# Mutating a minibinder against a winged helix-turn-helix regulator

The target is a winged helix-turn-helix transcriptional regulator from Cytophagales.

Target sequence: MVGQTATRFSACLLFSANALARATTAIGDAAFSRFGLSYSHAYLLSEVAVMPGATPSYLSQQLYLTPSTVTRLIEKLEQKGLVTRRPDGKNTLVYATEAGQALVPAITDAWQQNWDTFKGLLGDEEALKLTERVFKAADALSGKP

Starting binder sequence: SWEEILKKLEELLEEGKRKGILVLIGMAEFFIRLIKIMLKYGKPEEYKERVRKHAEKLIKEAQ

Here is the predicted structure of the unmutated complex.
Amino acid sequence: MVGQTATRFSACLLFSANALARATTAIGDAAFSRFGLSYSHAYLLSEVAVMPGATPSYLSQQLYLTPSTVTRLIEKLEQKGLVTRRPDGKNTLVYATEAGQALVPAITDAWQQNWDTFKGLLGDEEALKLTERVFKAADALSGKP
Amino acid sequence: SWEEILKKLEELLEEGKRKGILVLIGMAEFFIRLIKIMLKYGKPEEYKERVRKHAEKLIKEAQ
Repeated sequence: MVGQTATRFSACLLFSANALARATTAIGDAAFSRFGLSYSHAYLLSEVAVMPGATPSYLSQQLYLTPSTVTRLIEKLEQKGLVTRRPDGKNTLVYATEAGQALVPAITDAWQQNWDTFKGLLGDEEALKLTERVFKAADALSGKP
Repeated sequence: SWEEILKKLEELLEEGKRKGILVLIGMAEFFIRLIKIMLKYGKPEEYKERVRKHAEKLIKEAQ
């Protein structure tokens, strides 16, 4: 017999998804705060580090972010000296600088610690299942092109 | 050796694709790409050791 939840809003997908996003973002941002980066900046830097010459369009698709958001993230990382942009005809190619590349192992440490935190709080199997279910739902609801 | 680590990561990638395990696919792809970039451009031994530690943790936990 399932008891009553602490809030009736738990039955609402919109409410629960946003509560999850806030909780996971708080944990993620705490993990990356020592680099002066949000989790979004850390994810963008790590993607550029393993895909040198990535375009903003590619990054927008990979990170599930709007082009304007990607541009703002790139500008911040460039201001911090962690990435650089090079024109290539009509495209812009994004590269991690030496300083940006040097941060990647420490960002990976933080990413793995964050994953260990999720596993500790949710259980190993549930953390994996939840990640897959949430991404599939986000993809289905976005009308992903 | 790095060749052994890459071989194991490529095996994990194929297993993840076969079983449809998104987290395994994503993690294996990231480390394969990171190691190839690291070896192509040359990185200090401290950098390499951190990358090795994380790649080996993934391999161990997947088995």

Every complex described here is a computed model, and every binding outcome is a prediction rather than a measurement.

## Leu22→Phe, Tyr47→Gly, Glu61→Lys

Against the starting binder, the candidate with Leu22→Phe, Tyr47→Gly and Glu61→Lys is predicted to bind more weakly. Originally, binder Leu22 rests on target Glu132 and Phe135, and binder Tyr47 on target Pro105. Binder Glu61 forms a salt bridge with target Lys119, though it also lies near the like-charged Asp116. The candidate has no reliable pose, but stripping the side chain from Pro105's partner and reversing the charge facing Lys119 are plausible costs.

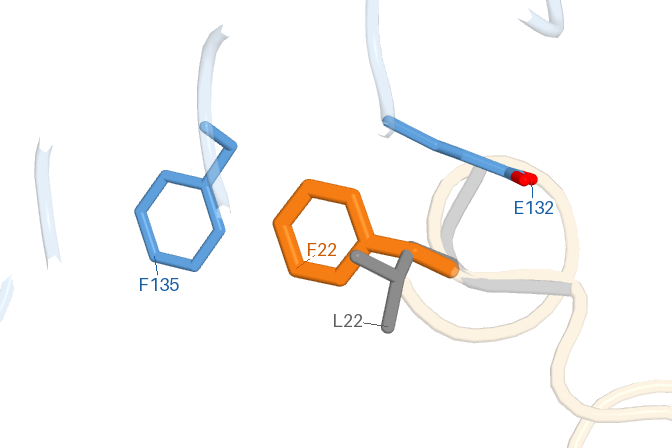
Leu22→Phe laid onto the earlier pose, with the old side chain gray, the new one orange, and target Glu132 and Phe135 blue. Here and below, any dashes link polar atoms that lie close in one sampled model; the description keeps to bonds found in a majority of the models.

## Leu22→Gln, Ile37→Lys

With Leu22→Gln and Ile37→Lys, predicted affinity falls. In the starting design, still the current lead, these residues of binder helix 2 touch the nonpolar rings of target Phe135 and Pro52, respectively. Polar replacements probably suit those surfaces less well, although the candidate's placement is too uncertain to tell.

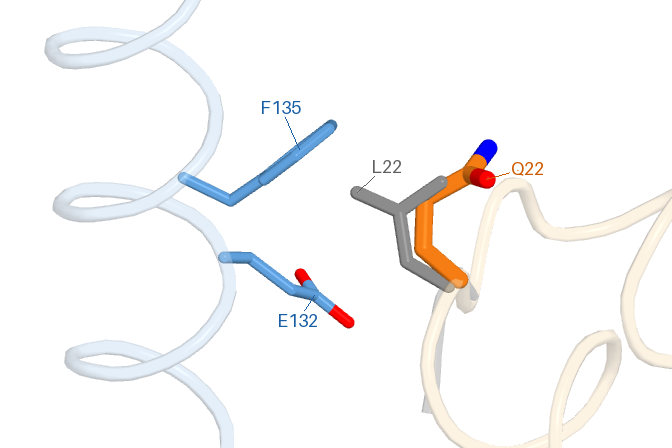
Leu22→Gln overlaid on the earlier pose, beside target Glu132 and Phe135.

## Val23→Thr, Arg33→Leu, Leu34→Thr

Combining Val23→Thr, Arg33→Leu and Leu34→Thr hurts predicted binding. The lead's Val23 sits against target Leu128 and Thr131, its Leu34 against target Val50 and Val104, and its Arg33 pairs with target Glu47. No dependable pose emerges. Leucine cannot keep the salt bridge, and the threonines would bring hydroxyls into largely nonpolar surroundings, so any of the three could contribute.

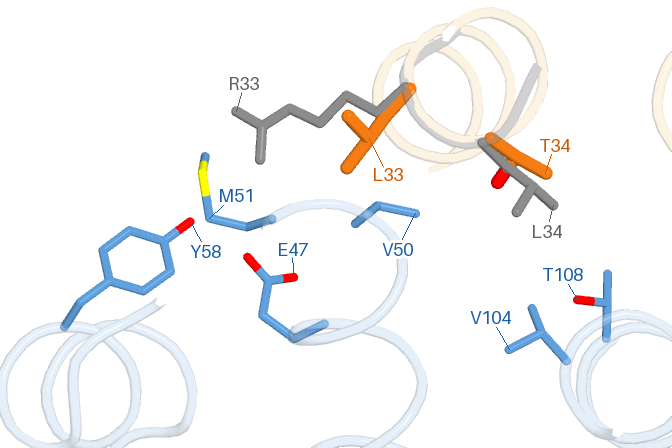
Arg33→Leu and Leu34→Thr on the earlier pose, with target Glu47, Val50, Val104 and Thr108.

## Val23→Gly, Phe30→Tyr

Compared with the current lead, the Val23→Gly, Phe30→Tyr candidate is expected to bind more weakly. Binder Phe30 nestles against target Ser46, Val50 and Trp111, where tyrosine would need room and a partner for its hydroxyl. Glycine gives up the side chain that meets target Leu128 and may also loosen the helix. Both explanations are tentative because the modelled arrangement is uncertain.

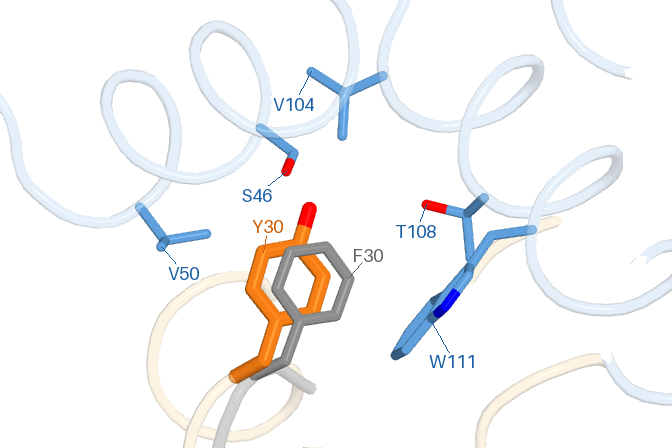
Phe30→Tyr superimposed on the earlier pose, among target Ser46, Val50, Val104, Thr108 and Trp111.

## Val23→Asn, Phe31→His, His54→Ile

With Val23→Asn, Phe31→His and His54→Ile, computed affinity drops. In the lead, Phe31 leans on target Thr108, while His54, on helix 3, hydrogen-bonds to target Asp109 and Gln112. The candidate cannot be placed with confidence. Making two nonpolar contacts on helix 2 more polar may be the problem, but that effect cannot be separated from the loss of His54.

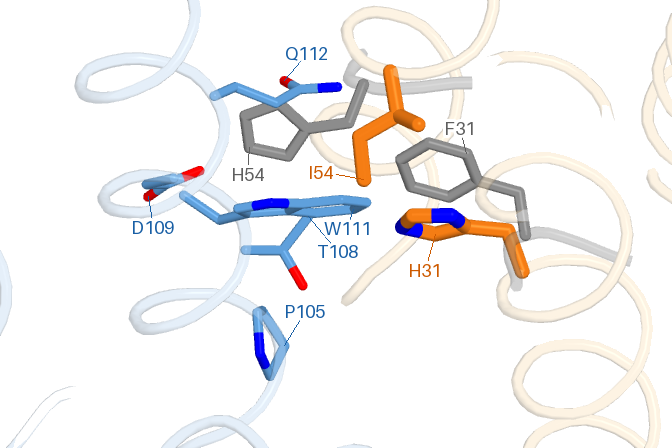
His54→Ile and Phe31→His on the earlier pose, near target Thr108, Asp109 and Gln112.

## Met27→Gln, Phe30→Trp, His54→Ile

Together, Met27→Gln, Phe30→Trp and His54→Ile help predicted binding, and this candidate becomes the current lead. Binder Trp30 keeps the contacts with target Ser46, Val50 and Trp111, reaches Val104 and hydrogen-bonds to Thr108. Its larger ring and indole NH plausibly suit a nonpolar site with a polar edge.

Binder Gln27 only grazes target Trp115, where methionine packed. Binder Ile54 still touches target Thr108 and Asp109 but lacks histidine's hydrogen bonds, and binder Leu22 loses its backbone hydrogen bond to target Glu132. Tryptophan is an appealing explanation for the net gain, but no candidate isolates it.

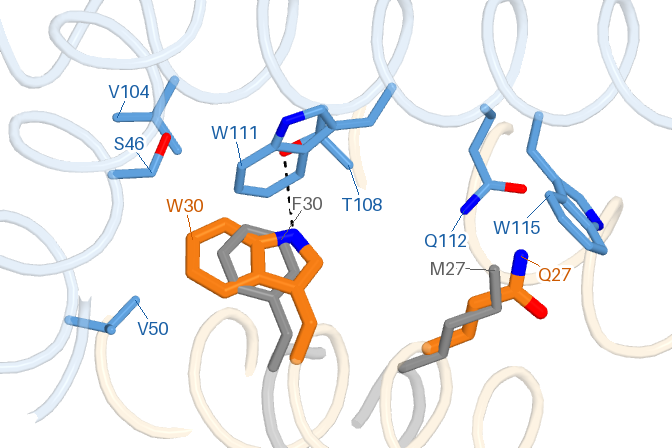
Phe30→Trp and Met27→Gln with target Ser46, Val50, Val104, Thr108, Trp111 and Trp115.

## Leu22→Glu, Val23→Ala, Tyr41→Phe

Against the new lead, the candidate carrying Leu22→Glu, Val23→Ala and Tyr41→Phe is predicted to bind far more weakly. It yields no trustworthy pose. Judging from the lead, glutamate would face the like charge of target Glu132, and alanine would cover less of target Trp115, Leu128 and Thr131 than valine does. Binder Tyr41 only brushes target Pro52, so it has less contact to lose.

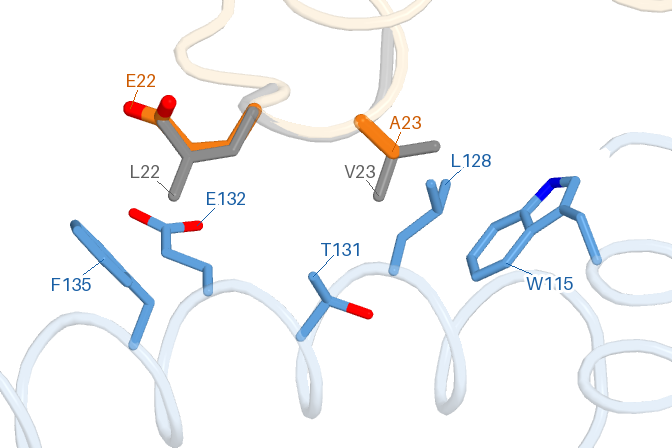
Val23→Ala and Leu22→Glu laid over the earlier pose, with target Trp115, Leu128, Thr131, Glu132 and Phe135.

## Phe31→Trp, Arg33→Lys, Tyr41→Phe

With Phe31→Trp, Arg33→Lys and Tyr41→Phe, predicted affinity falls sharply. Tryptophan might crowd target Thr108, where phenylalanine fits, and lysine might reach target Glu47 less well than arginine. Without a reliable pose, contacts cannot explain why such conservative mutations cost so much.

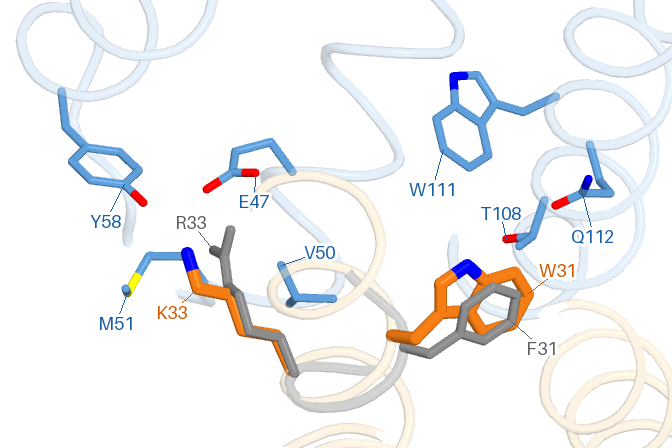
Arg33→Lys and Phe31→Trp with target Glu47, Val50, Thr108, Trp111 and Gln112.

## Ile37→Ala, Lys43→Arg

The pair Ile37→Ala and Lys43→Arg helps modelled binding, and both are carried forward. Binder Ala37 still touches target Val50 despite its small size. In the binder's loop, Arg43 keeps lysine's hydrogen bond to target Gln101 and now lies against that residue too. Binder Tyr41 settles onto target Pro52, while binder Arg33 and Leu34 lose contact with target Val50 and Val104, respectively. The gain may reflect arginine's broader contact, an easier fit around alanine, or both.

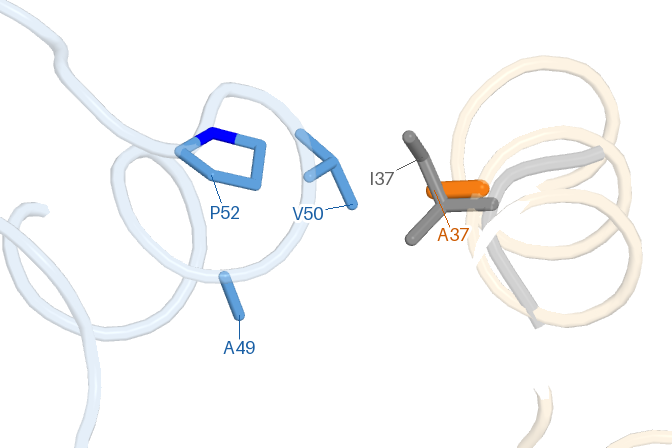
Ile37→Ala beside target Ala49, Val50 and Pro52.

## Gln27→Asn, Ala37→Val

Relative to the current lead, the Gln27→Asn, Ala37→Val candidate is computed to bind much more weakly. The shorter Asn27 loses glutamine's light touch on target Gln112 and Trp115, while binder Val37 adds contact with target Pro52. Elsewhere, binder Trp30 loses its hydrogen bond to target Thr108, and binder Phe31 leaves target Gln112. Both new residues favor helices less than those they replace, so helix 2 may sit less well.

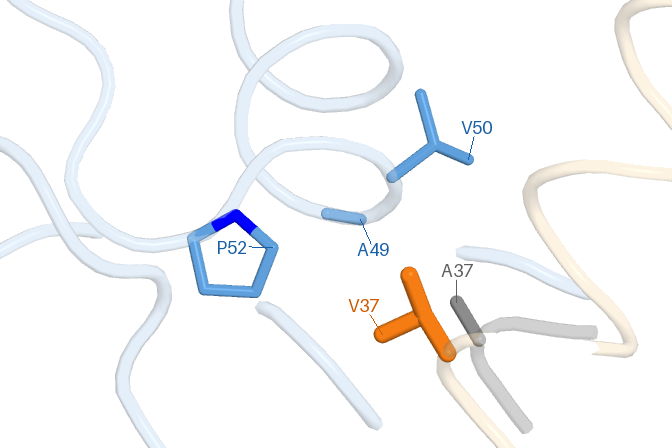
Ala37→Val beside target Ala49, Val50 and Pro52.

## Tyr41→Thr, Tyr47→Glu, Arg50→Met

With Tyr41→Thr, Tyr47→Glu and Arg50→Met, predicted affinity rises, making this the current lead. Binder Thr41 gives up tyrosine's contact with target Pro52. Binder Glu47 lies on target Ala102 and Pro105, without the former hydrogen bond to Gln101. Binder Met50 covers target Pro105 and Ala106 as arginine did, and an uncharged chain may suit that nonpolar patch better.

Some benefit may be indirect: binder Arg43 gains a salt bridge with target Glu98, and binder Leu34 returns to target Val104. Each mutation's share is unresolved.

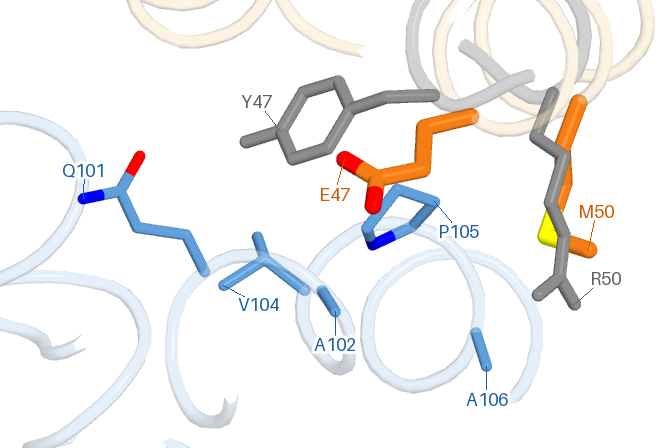
Tyr47→Glu and Arg50→Met with target Gln101, Ala102, Val104, Pro105 and Ala106.

## Leu22→Lys, Gln27→Met, Arg43→Lys

Introducing Leu22→Lys, Gln27→Met and Arg43→Lys badly hurts predicted binding. The binder's position becomes uncertain. Lys22 would put a charge beside target Phe135, and Lys43 may not engage target Glu98 and Gln101 together as arginine's broad guanidinium group can. Met27 restores the starting residue, with an unknown effect here.

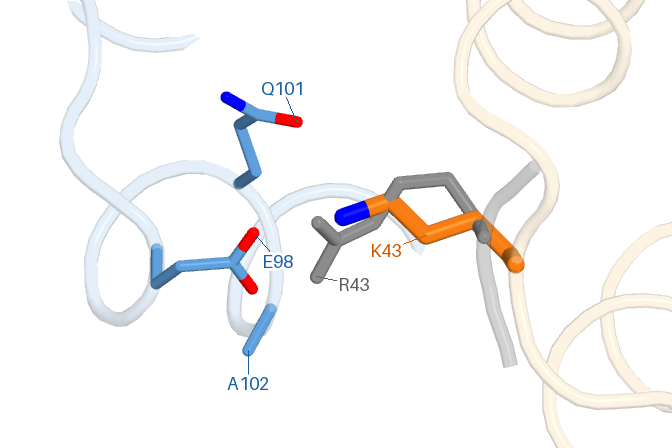
Arg43→Lys placed on the earlier pose, with target Glu98, Gln101 and Ala102.

## Leu34→Gln, Arg43→Ala

Versus the current lead, the Leu34→Gln, Arg43→Ala candidate is expected to bind far more weakly. Binder Ala43 loses arginine's links to target Glu98 and Gln101. Binder Gln34 stays on target Val104 and hydrogen-bonds to Thr108 but leaves Val50, and binder Trp30 loses both valines. The new hydrogen bond, even alongside a salt bridge from binder Glu61 to target Lys119, apparently cannot repay the lost packing and loop contacts.

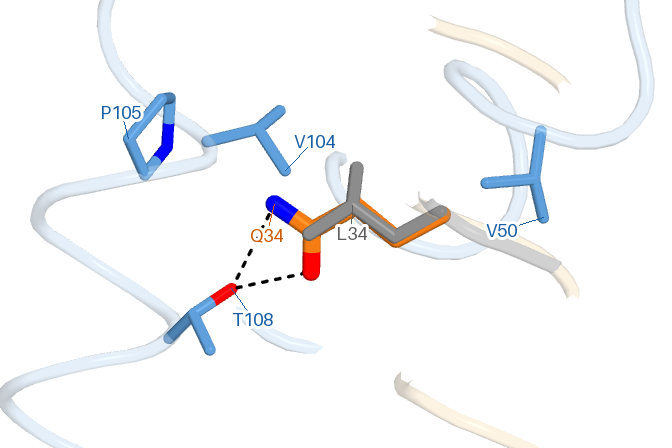
Leu34→Gln among target Val50, Val104, Pro105 and Thr108.

## Leu22→Phe, Met38→Gln

With Leu22→Phe and Met38→Gln, predicted affinity stays about where it was, and the lead is unchanged. Binder Phe22 meets target Glu132 and Phe135 just as leucine does, and binder residue 38 skims target Pro105 in either form. Unless opposing effects cancel, both mutations are tolerated. This suggests that the first candidate's loss owes more to its other mutations than to Phe22, though the background differs.

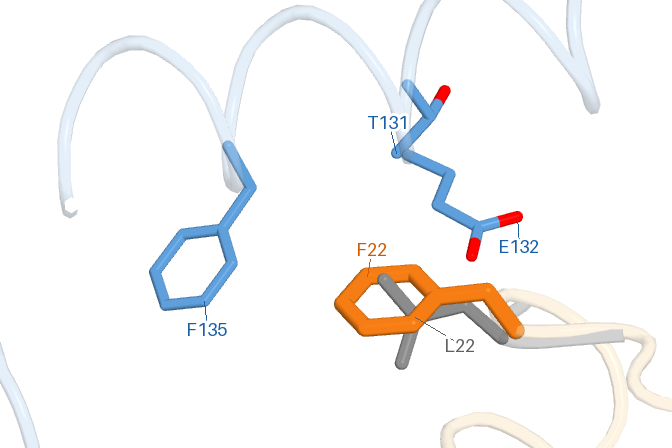
Leu22→Phe beside target Thr131, Glu132 and Phe135.

## Trp30→Phe, Leu34→Phe, Ala37→Val

The combination of Trp30→Phe, Leu34→Phe and Ala37→Val greatly hurts computed binding. Binder Phe30 touches target Val50, Thr108 and Trp111, but loses Ser46, Val104 and the hydrogen bond to Thr108. Binder Phe34 extends to target Pro105, and binder Val37 stays on target Val50. Binder Phe31 also leaves target Gln112, and binder Arg43 loses its hydrogen bond to target Gln101. All three replacements are hydrophobic, which suggests that shape and hydrogen bonding matter here as well.

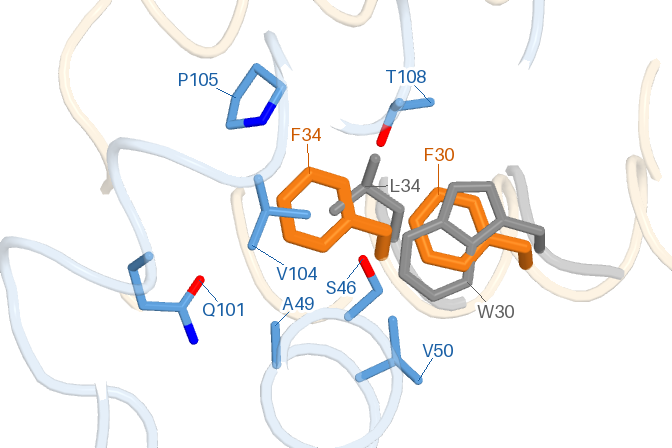
Trp30→Phe and Leu34→Phe with target Ser46, Val50, Val104, Pro105 and Thr108.

## Val23→Asn, Leu34→Gln, Arg43→Lys

Set against the current lead, the candidate with Val23→Asn, Leu34→Gln and Arg43→Lys is predicted to bind much more weakly. No convincing pose is found. Amides would replace the nonpolar side chains facing target Trp115 and Leu128 at one site and Val50 and Val104 at another, probably making burial more costly. Lysine may also loosen the loop's hold on target Glu98 and Gln101.

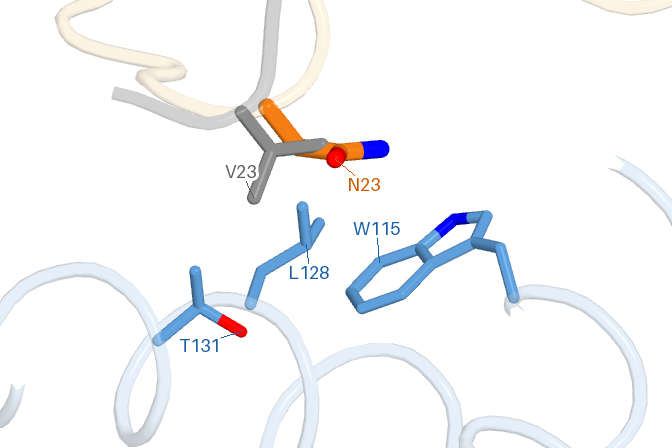
Val23→Asn with target Trp115, Leu128 and Thr131.

## Met27→Gln, Phe30→Trp, Ile37→Ala, Tyr41→Thr, Lys43→Arg, Tyr47→Glu, Arg50→Met and His54→Ile together

The best design carries these eight mutations. It is predicted to bind far better than the starting binder, and its interface is modelled with confidence.

Final binder sequence: SWEEILKKLEELLEEGKRKGILVLIGQAEWFIRLIKAMLKTGRPEEEKEMVRKIAEKLIKEAQ

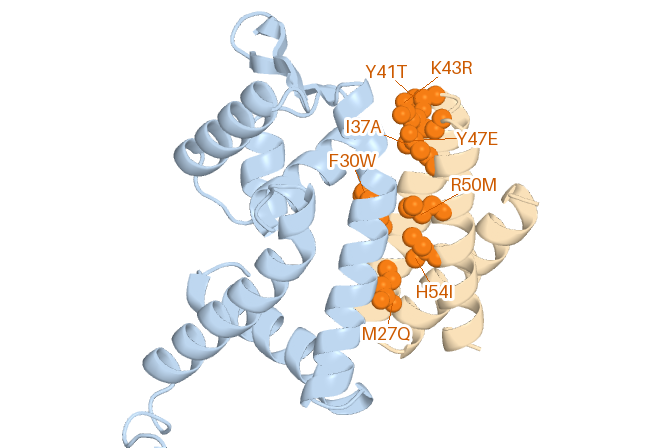
The whole final complex, with the target pale blue, the binder pale orange and the side chains that differ from the start as orange spheres.

The predictions favor a largely nonpolar face on binder helix 2. At its center, Trp30 and Leu34 cover target Val50 and Val104, with the tryptophan also touching Trp111 and hydrogen-bonding to Thr108. Binder Phe31 and a small Ala37 flank them. Near the start of the helix, the models favor Val23 against target Trp115 and Leu128, and leucine or phenylalanine at position 22 against target Phe135. On helix 3, the best design lays Met50 and Val51 on target Pro105, and Ile54 on target Thr108, Asp109 and Gln112.

Complementary charges accompany this packing: binder Arg33 pairs with target Glu47, binder Arg43 with target Glu98, and binder Lys57 with target Asp116.

The predictions disfavor candidates with polar residues at binder positions 22, 23 or 34, a smaller residue at 23, valine in place of Ala37, or a replacement for Arg33 or Arg43. Because every candidate changes several positions at once, these preferences are inferences from combinations of mutations.